The target is a DUF2383 domain-containing protein from Eubacteriales. Its binding site is a helical surface rich in aromatic residues and methionines, interspersed with threonines and a few charged side chains.

Target sequence: MDEQTRLLLEECSSGCKMAVNSLEQTSEFIKDSELLKLIENYTEKHRQLEAEAVTLLNDSGNEDKEPGAMASTFAWFTTEMKLTFDSSNSQIAKLLIDGCNMGIKTLGEKANELKEADKKALDLTRKIIQAEDELMKKLREYL

Starting binder sequence: MTERQRRRVLRMLDELRAGYIAEYGDDPEVIEDFERIAGMLDDIPPEELLERILEFQRRLAAR

Predicted complex (target, then binder):
Amino acid sequence: MDEQTRLLLEECSSGCKMAVNSLEQTSEFIKDSELLKLIENYTEKHRQLEAEAVTLLNDSGNEDKEPGAMASTFAWFTTEMKLTFDSSNSQIAKLLIDGCNMGIKTLGEKANELKEADKKALDLTRKIIQAEDELMKKLREYL
Amino acid sequence: MTERQRRRVLRMLDELRAGYIAEYGDDPEVIEDFERIAGMLDDIPPEELLERILEFQRRLAAR
């Protein structure tokens, strides 16, 4: 596996793990059954996309990338703080849309930087970005 | 802030401090910063408390 393919797949894996963490954290505050179902569907979708990245990395003798421990802890604290004082559907949608935008920007930036990555890695990156776009569209009606 | 919310935020600050100590060790200056932030809990609105935590994060990252 070349370096650009490995780096891109590591970003895919890390991004999906962060997305799953955020979706699971917010689901603890959700009371609306339709919103909860939406969030659970996209949590599973991100787990499947993460598994694709991990499988491609492991098949090449590489390990997946974890998010930084303290960065994850501060992100958790920020989200938990906001939800402690406002757990409305609107607040949850705002937080998750912000996360989706950040994920799209990060992966888009990496895909542009790592243009020589294998087609499978670039295709997986596009699938993740598409999942984030779809989630944001569905979250807009909860704003 | 309700008393329930206050207790939750204090637990969250304790977890953040514990995570730092587990990762980087017990630095007296950092522990003092956590105590100072916890002491501000009743004096500032939640939005400002969050801003102080993010500023603290940036200072830790610079070390």

The binder is a 63-residue minibinder that meets the target mainly through helices 1 and 3. Every structure and binding effect here is computed rather than measured. Each trial makes one mutation in the reference, the best design so far, beginning with the starting sequence.

## Trial 1: Met1

What happens on changing methionine 1 to phenylalanine?

Prediction: The variant is predicted to bind far worse, and the reference stays. Met1 sits in the binder's terminal loop, against target Phe85. A rigid ring may fit there less easily than flexible methionine, but the variant cannot be placed reliably on the target, so the cause is uncertain.

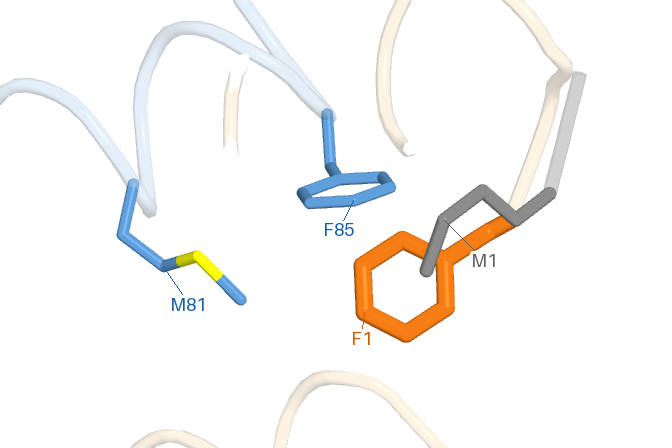
Methionine 1 (gray) to phenylalanine (orange), overlaid on the reference pose, with target Met81 and Phe85 in blue. Throughout, dashed lines are the polar contacts of just the one model drawn; some don't hold up in repeat predictions, and the text doesn't count them.

## Trial 2: Gly19

What does mutating glycine 19 to leucine do in helix 1?

Prediction: Predicted affinity increases, and Leu19 joins the reference. Glycine only grazes target Met70, whereas leucine rests against target Thr73, which binder Leu16 stops touching. Having a side chain here probably fills space at the interface and may also steady the helix.

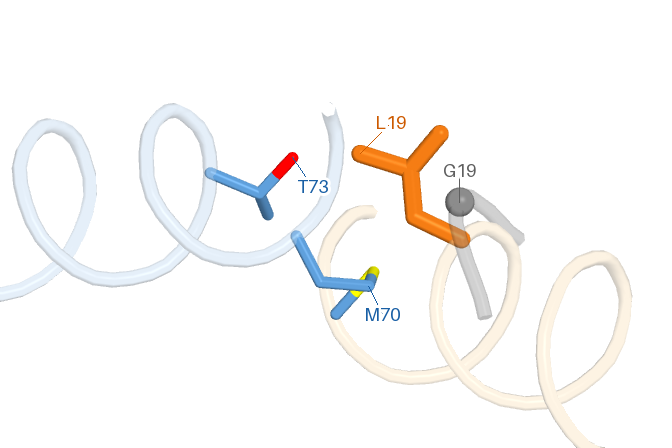
Glycine 19 to leucine, with target Met70 and Thr73.

## Trial 3: Met12

How does helix 1 take a change from methionine 12 to tyrosine?

Prediction: The variant is predicted to bind about as well, so Met12 stays. Both residues nestle among target Trp76, Phe77, Glu80 and Met81. Tyrosine adds a hydrogen bond to Glu80, perhaps offset by the cost of taking both polar groups away from water.

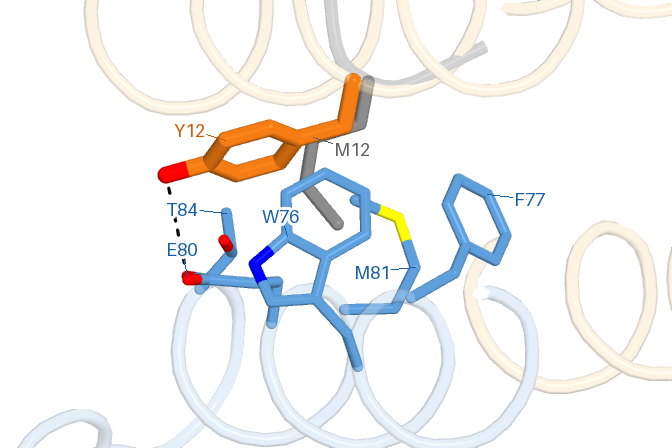
Methionine 12 to tyrosine, with target Trp76, Phe77, Glu80 and Met81.

## Trial 4: Arg8

What follows a charge reversal in helix 1, arginine 8 to glutamate?

Prediction: Predicted affinity decreases sharply, and Arg8 is kept. Arginine lies against target Phe29 and Thr84 and forms a salt bridge with Glu80. Glutamate loses those contacts and brings its negative charge close to Glu80, probably turning attraction into repulsion.

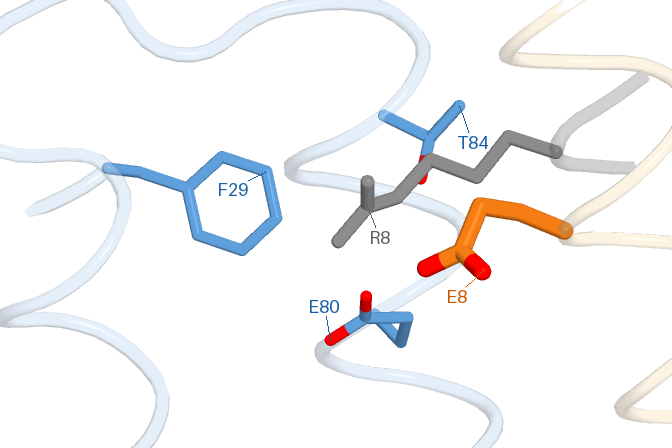
Arginine 8 to glutamate, with target Phe29, Glu80 and Thr84.

## Trial 5: Leu54

Does changing leucine 54 to isoleucine matter in helix 3?

Prediction: The mutation is predicted to weaken binding greatly and is dropped. Leucine reaches target Thr78, Met81 and Lys82, while isoleucine reaches only Thr78. Across the interface, helix 1 also loses contacts with target Thr73, Trp76 and Phe77, although some new contacts form. Isoleucine branches closer to the backbone, which may alter how both helices sit.

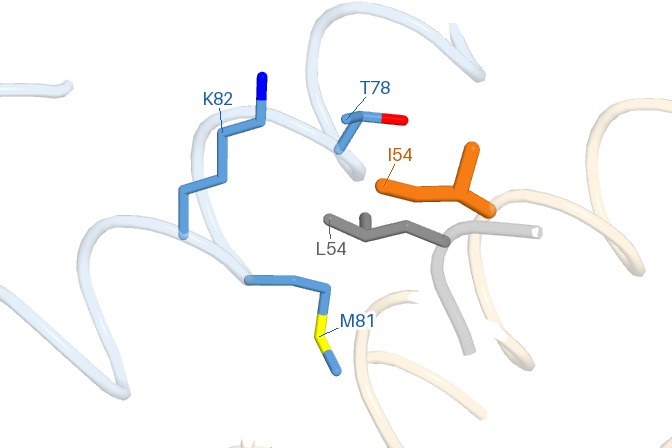
Leucine 54 to isoleucine, with target Thr78, Met81 and Lys82.

## Trial 6: Ala61

Near the end of helix 3, what comes of changing alanine 61 to phenylalanine?

Prediction: This design is predicted to bind worse, so the reference stands. Alanine touches target Phe74, and the new ring extends to Met70 and Thr73 as well. Binder Gln57 and Arg58 gain contacts with Phe74, but Leu16 and Leu60 lose theirs, suggesting that the added bulk disturbs existing packing.

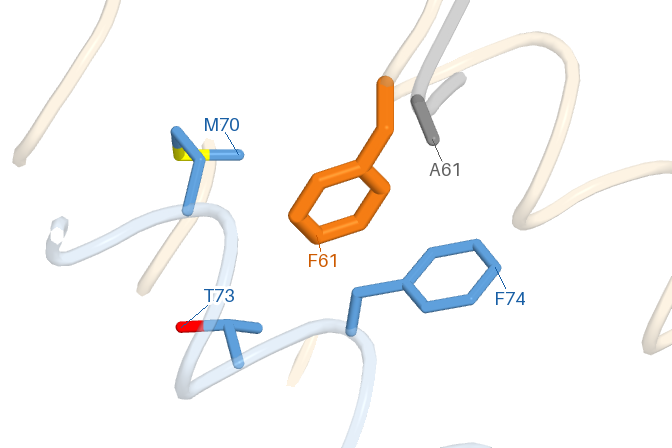
Alanine 61 to phenylalanine, with target Met70, Thr73 and Phe74.

## Trial 7: Tyr24

What if helix 1 loses a hydroxyl group, through tyrosine 24 to phenylalanine?

Prediction: Predicted affinity decreases, and Tyr24 remains. Either ring leans on target Met70. Elsewhere, binder Leu54 loses target Lys82, while binder Gln57 gains a hydrogen bond to the backbone of target Phe74. These shifts do not clearly explain the decline.

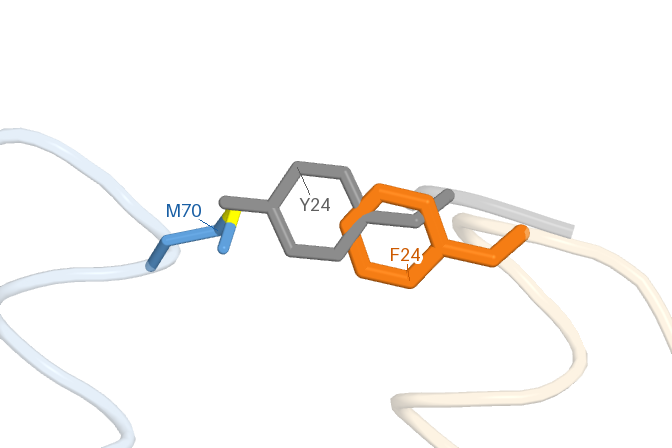
Tyrosine 24 to phenylalanine, with target Met70.

## Trial 8: Gln57

How does glutamine 57 to glutamate, in helix 3, fare?

Prediction: It is predicted to weaken binding substantially and is set aside. Both side chains contact target Phe74 and Phe77 and hydrogen-bond to Thr78, though binder Leu54 loses target Met81. A plausible cause is the cost of partly burying a negative charge beside aromatic rings.

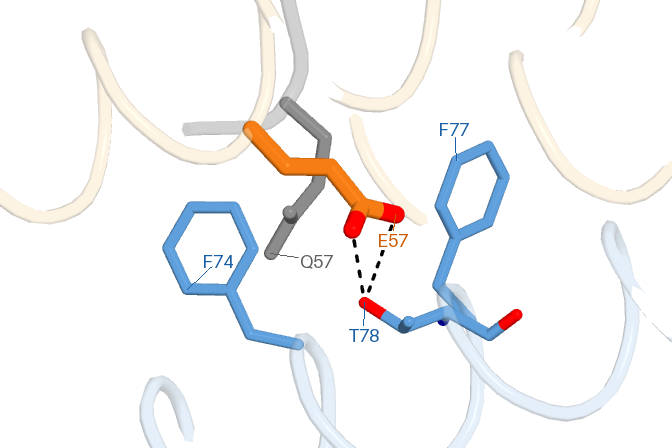
Glutamine 57 to glutamate, with target Phe74, Phe77 and Thr78.

## Trial 9: Leu19

What is the effect of a polar replacement in helix 1, leucine 19 to glutamine?

Prediction: Predicted affinity is essentially unchanged, so Leu19 stays. Glutamine meets target Thr73 just as leucine does. The earlier gain over glycine therefore seems to come from side-chain reach or helix stability more than from hydrophobicity.

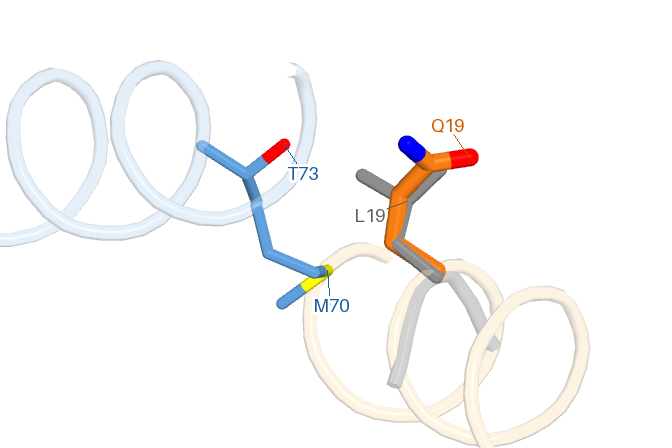
Leucine 19 to glutamine, with target Met70 and Thr73.

## Trial 10: Leu13

What about leucine 13 to methionine, also in helix 1?

Prediction: The variant is predicted to bind much worse and is not kept. Leucine sits against target Phe77, which methionine only brushes, and binder Leu54 loses target Met81. Both side chains are hydrophobic, so leucine's branched shape probably matters.

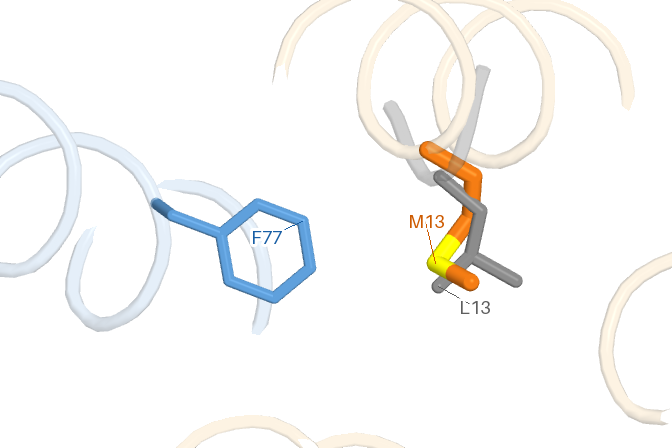
Leucine 13 to methionine, with target Phe77.

## Trial 11: Ala61

How does helix 3 respond to changing alanine 61 to leucine?

Prediction: Predicted affinity decreases, leaving the reference as it is. Leucine touches target Phe74 as alanine does, so the contacts offer no explanation. Together with the phenylalanine result, this suggests a preference for a small residue.

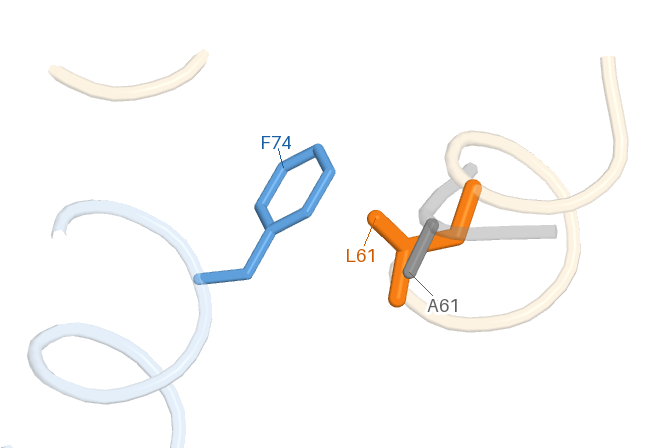
Alanine 61 to leucine, with target Phe74.

## Trial 12: Glu15

What does switching glutamate 15 to arginine do in helix 1?

Prediction: The mutation is predicted to strengthen binding, and the reference adopts Arg15. Glutamate hardly reaches target Trp76, whereas arginine lies against it. A long, positive side chain suits an electron-rich aromatic ring, which may explain the gain, although a few contacts shift elsewhere too.

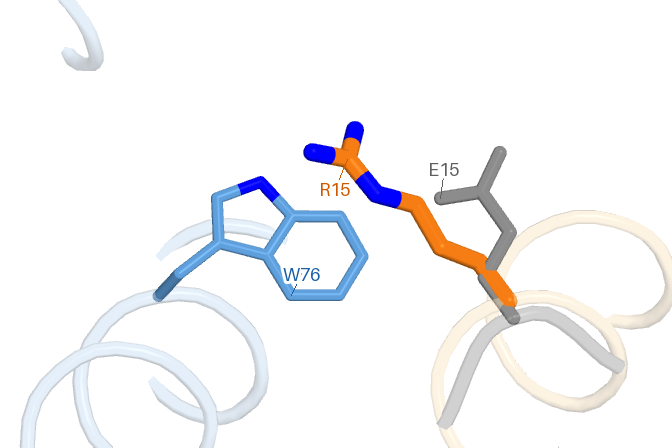
Glutamate 15 to arginine, with target Trp76.

## Trial 13: Ala61

With Arg15 in place, how does alanine 61 to leucine fare?

Prediction: The variant is again predicted to bind worse, and Ala61 stays. Either residue contacts target Phe74. Binder Met1 and Gln5 gain contacts, but Arg8 loses a hydrogen bond to target Thr84, and binder Leu54 parts from target Lys82. The apparent preference for alanine holds in both backgrounds.

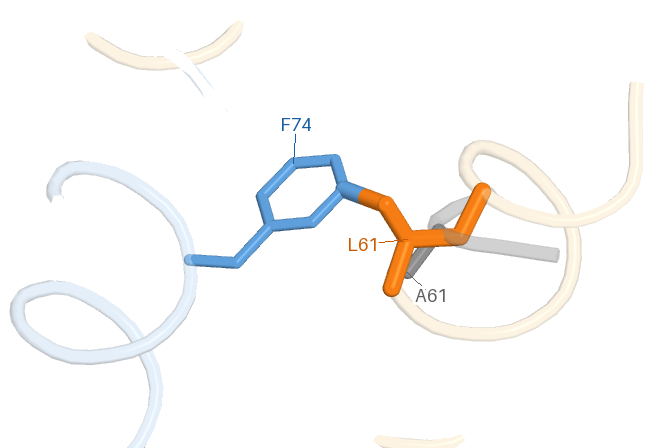
Alanine 61 to leucine, beside target Phe74.

## Trial 14: Leu13

What results from shortening leucine 13 to alanine?

Prediction: Predicted affinity decreases steeply, so Leu13 is retained. Alanine is probably too short to replace leucine's contact with target Phe77. That remains an inference, since the variant yields no dependable bound structure.

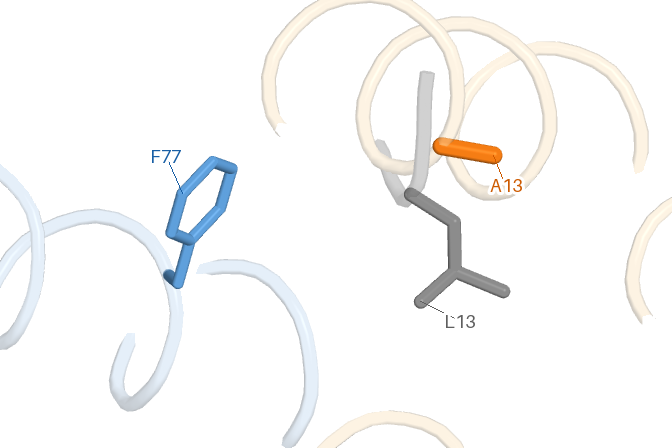
Leucine 13 to alanine, with target Phe77.

## Trial 15: Gly39

In helix 2, what follows from changing glycine 39 to glutamate?

Prediction: Predicted affinity holds about level, and the reference keeps Gly39. Neither residue makes a lasting contact with the target, which probably explains why the added charge matters so little.

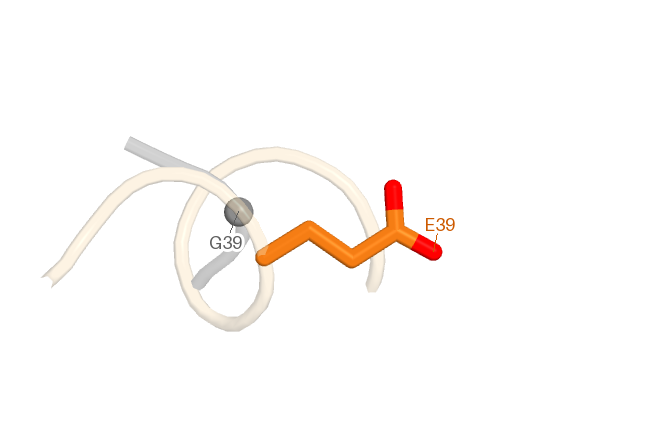
Glycine 39 to glutamate, with no target residue close enough to show.

## Trial 16: Tyr20

What happens in helix 1 on mutating tyrosine 20 to leucine?

Prediction: The variant is predicted to bind better and becomes the reference. Tyrosine skims target Met70 and Phe74, and leucine skims only Met70, so local contacts do not explain the gain. Farther away, target Phe85 trades binder Leu49 and Leu50 for Met1 and Gln5, while target Thr84 gains contact with Gln5 and loses its hydrogen bond to binder Arg8. The binder may be settling a little differently.

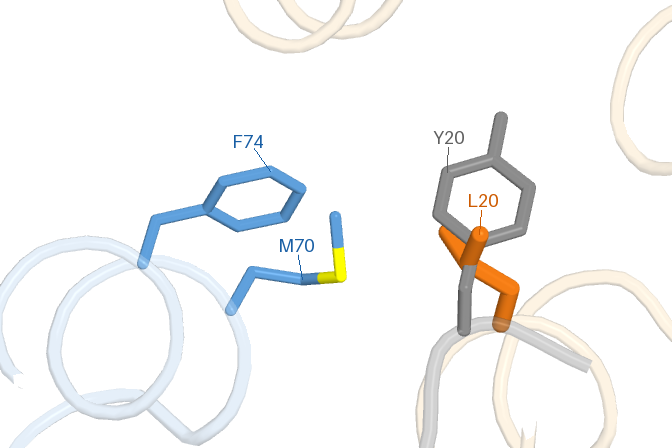
Tyrosine 20 to leucine, with target Met70 and Phe74.

## What this target wants

The best design combines glycine 19 to leucine, glutamate 15 to arginine and tyrosine 20 to leucine. It is predicted to bind far better than the start, and its interface is modelled with confidence.

Final binder sequence: MTERQRRRVLRMLDRLRALLIAEYGDDPEVIEDFERIAGMLDDIPPEELLERILEFQRRLAAR

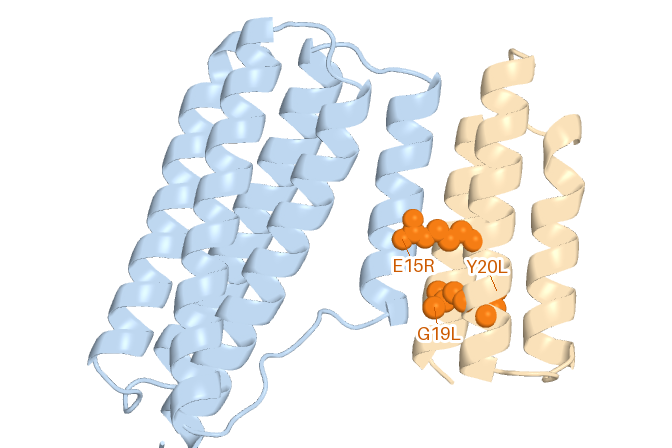
The final complex, with the target in pale blue, the binder in pale orange and side chains that differ from the start as orange spheres.

The predictions favor a closely fitted hydrophobic face over target Phe74, Phe77, Met81 and Phe85. Binder Val9, Met12, Leu13 and Leu16 supply much of it from helix 1, and Leu49, Leu50, Ile53 and Phe56 from helix 3. Shape appears to matter: leucine is preferred at binder positions 13 and 54, though Leu54 is not among the final contacts, and methionine at position 1. Position 12 accepts methionine or tyrosine.

Around that face, the predictions favor arginine at binder position 8, near target Phe29 and Thr84, even though its salt bridge is absent from the final model, and at position 15, against target Trp76. In the rest of the binder they favor leucine or glutamine over glycine at 19, leucine at 20, tyrosine at 24 and neutral glutamine at 57. They argue against glutamate at 8, 15 or 57, bulk at 61, and assuming that one hydrophobic side chain can stand in for another.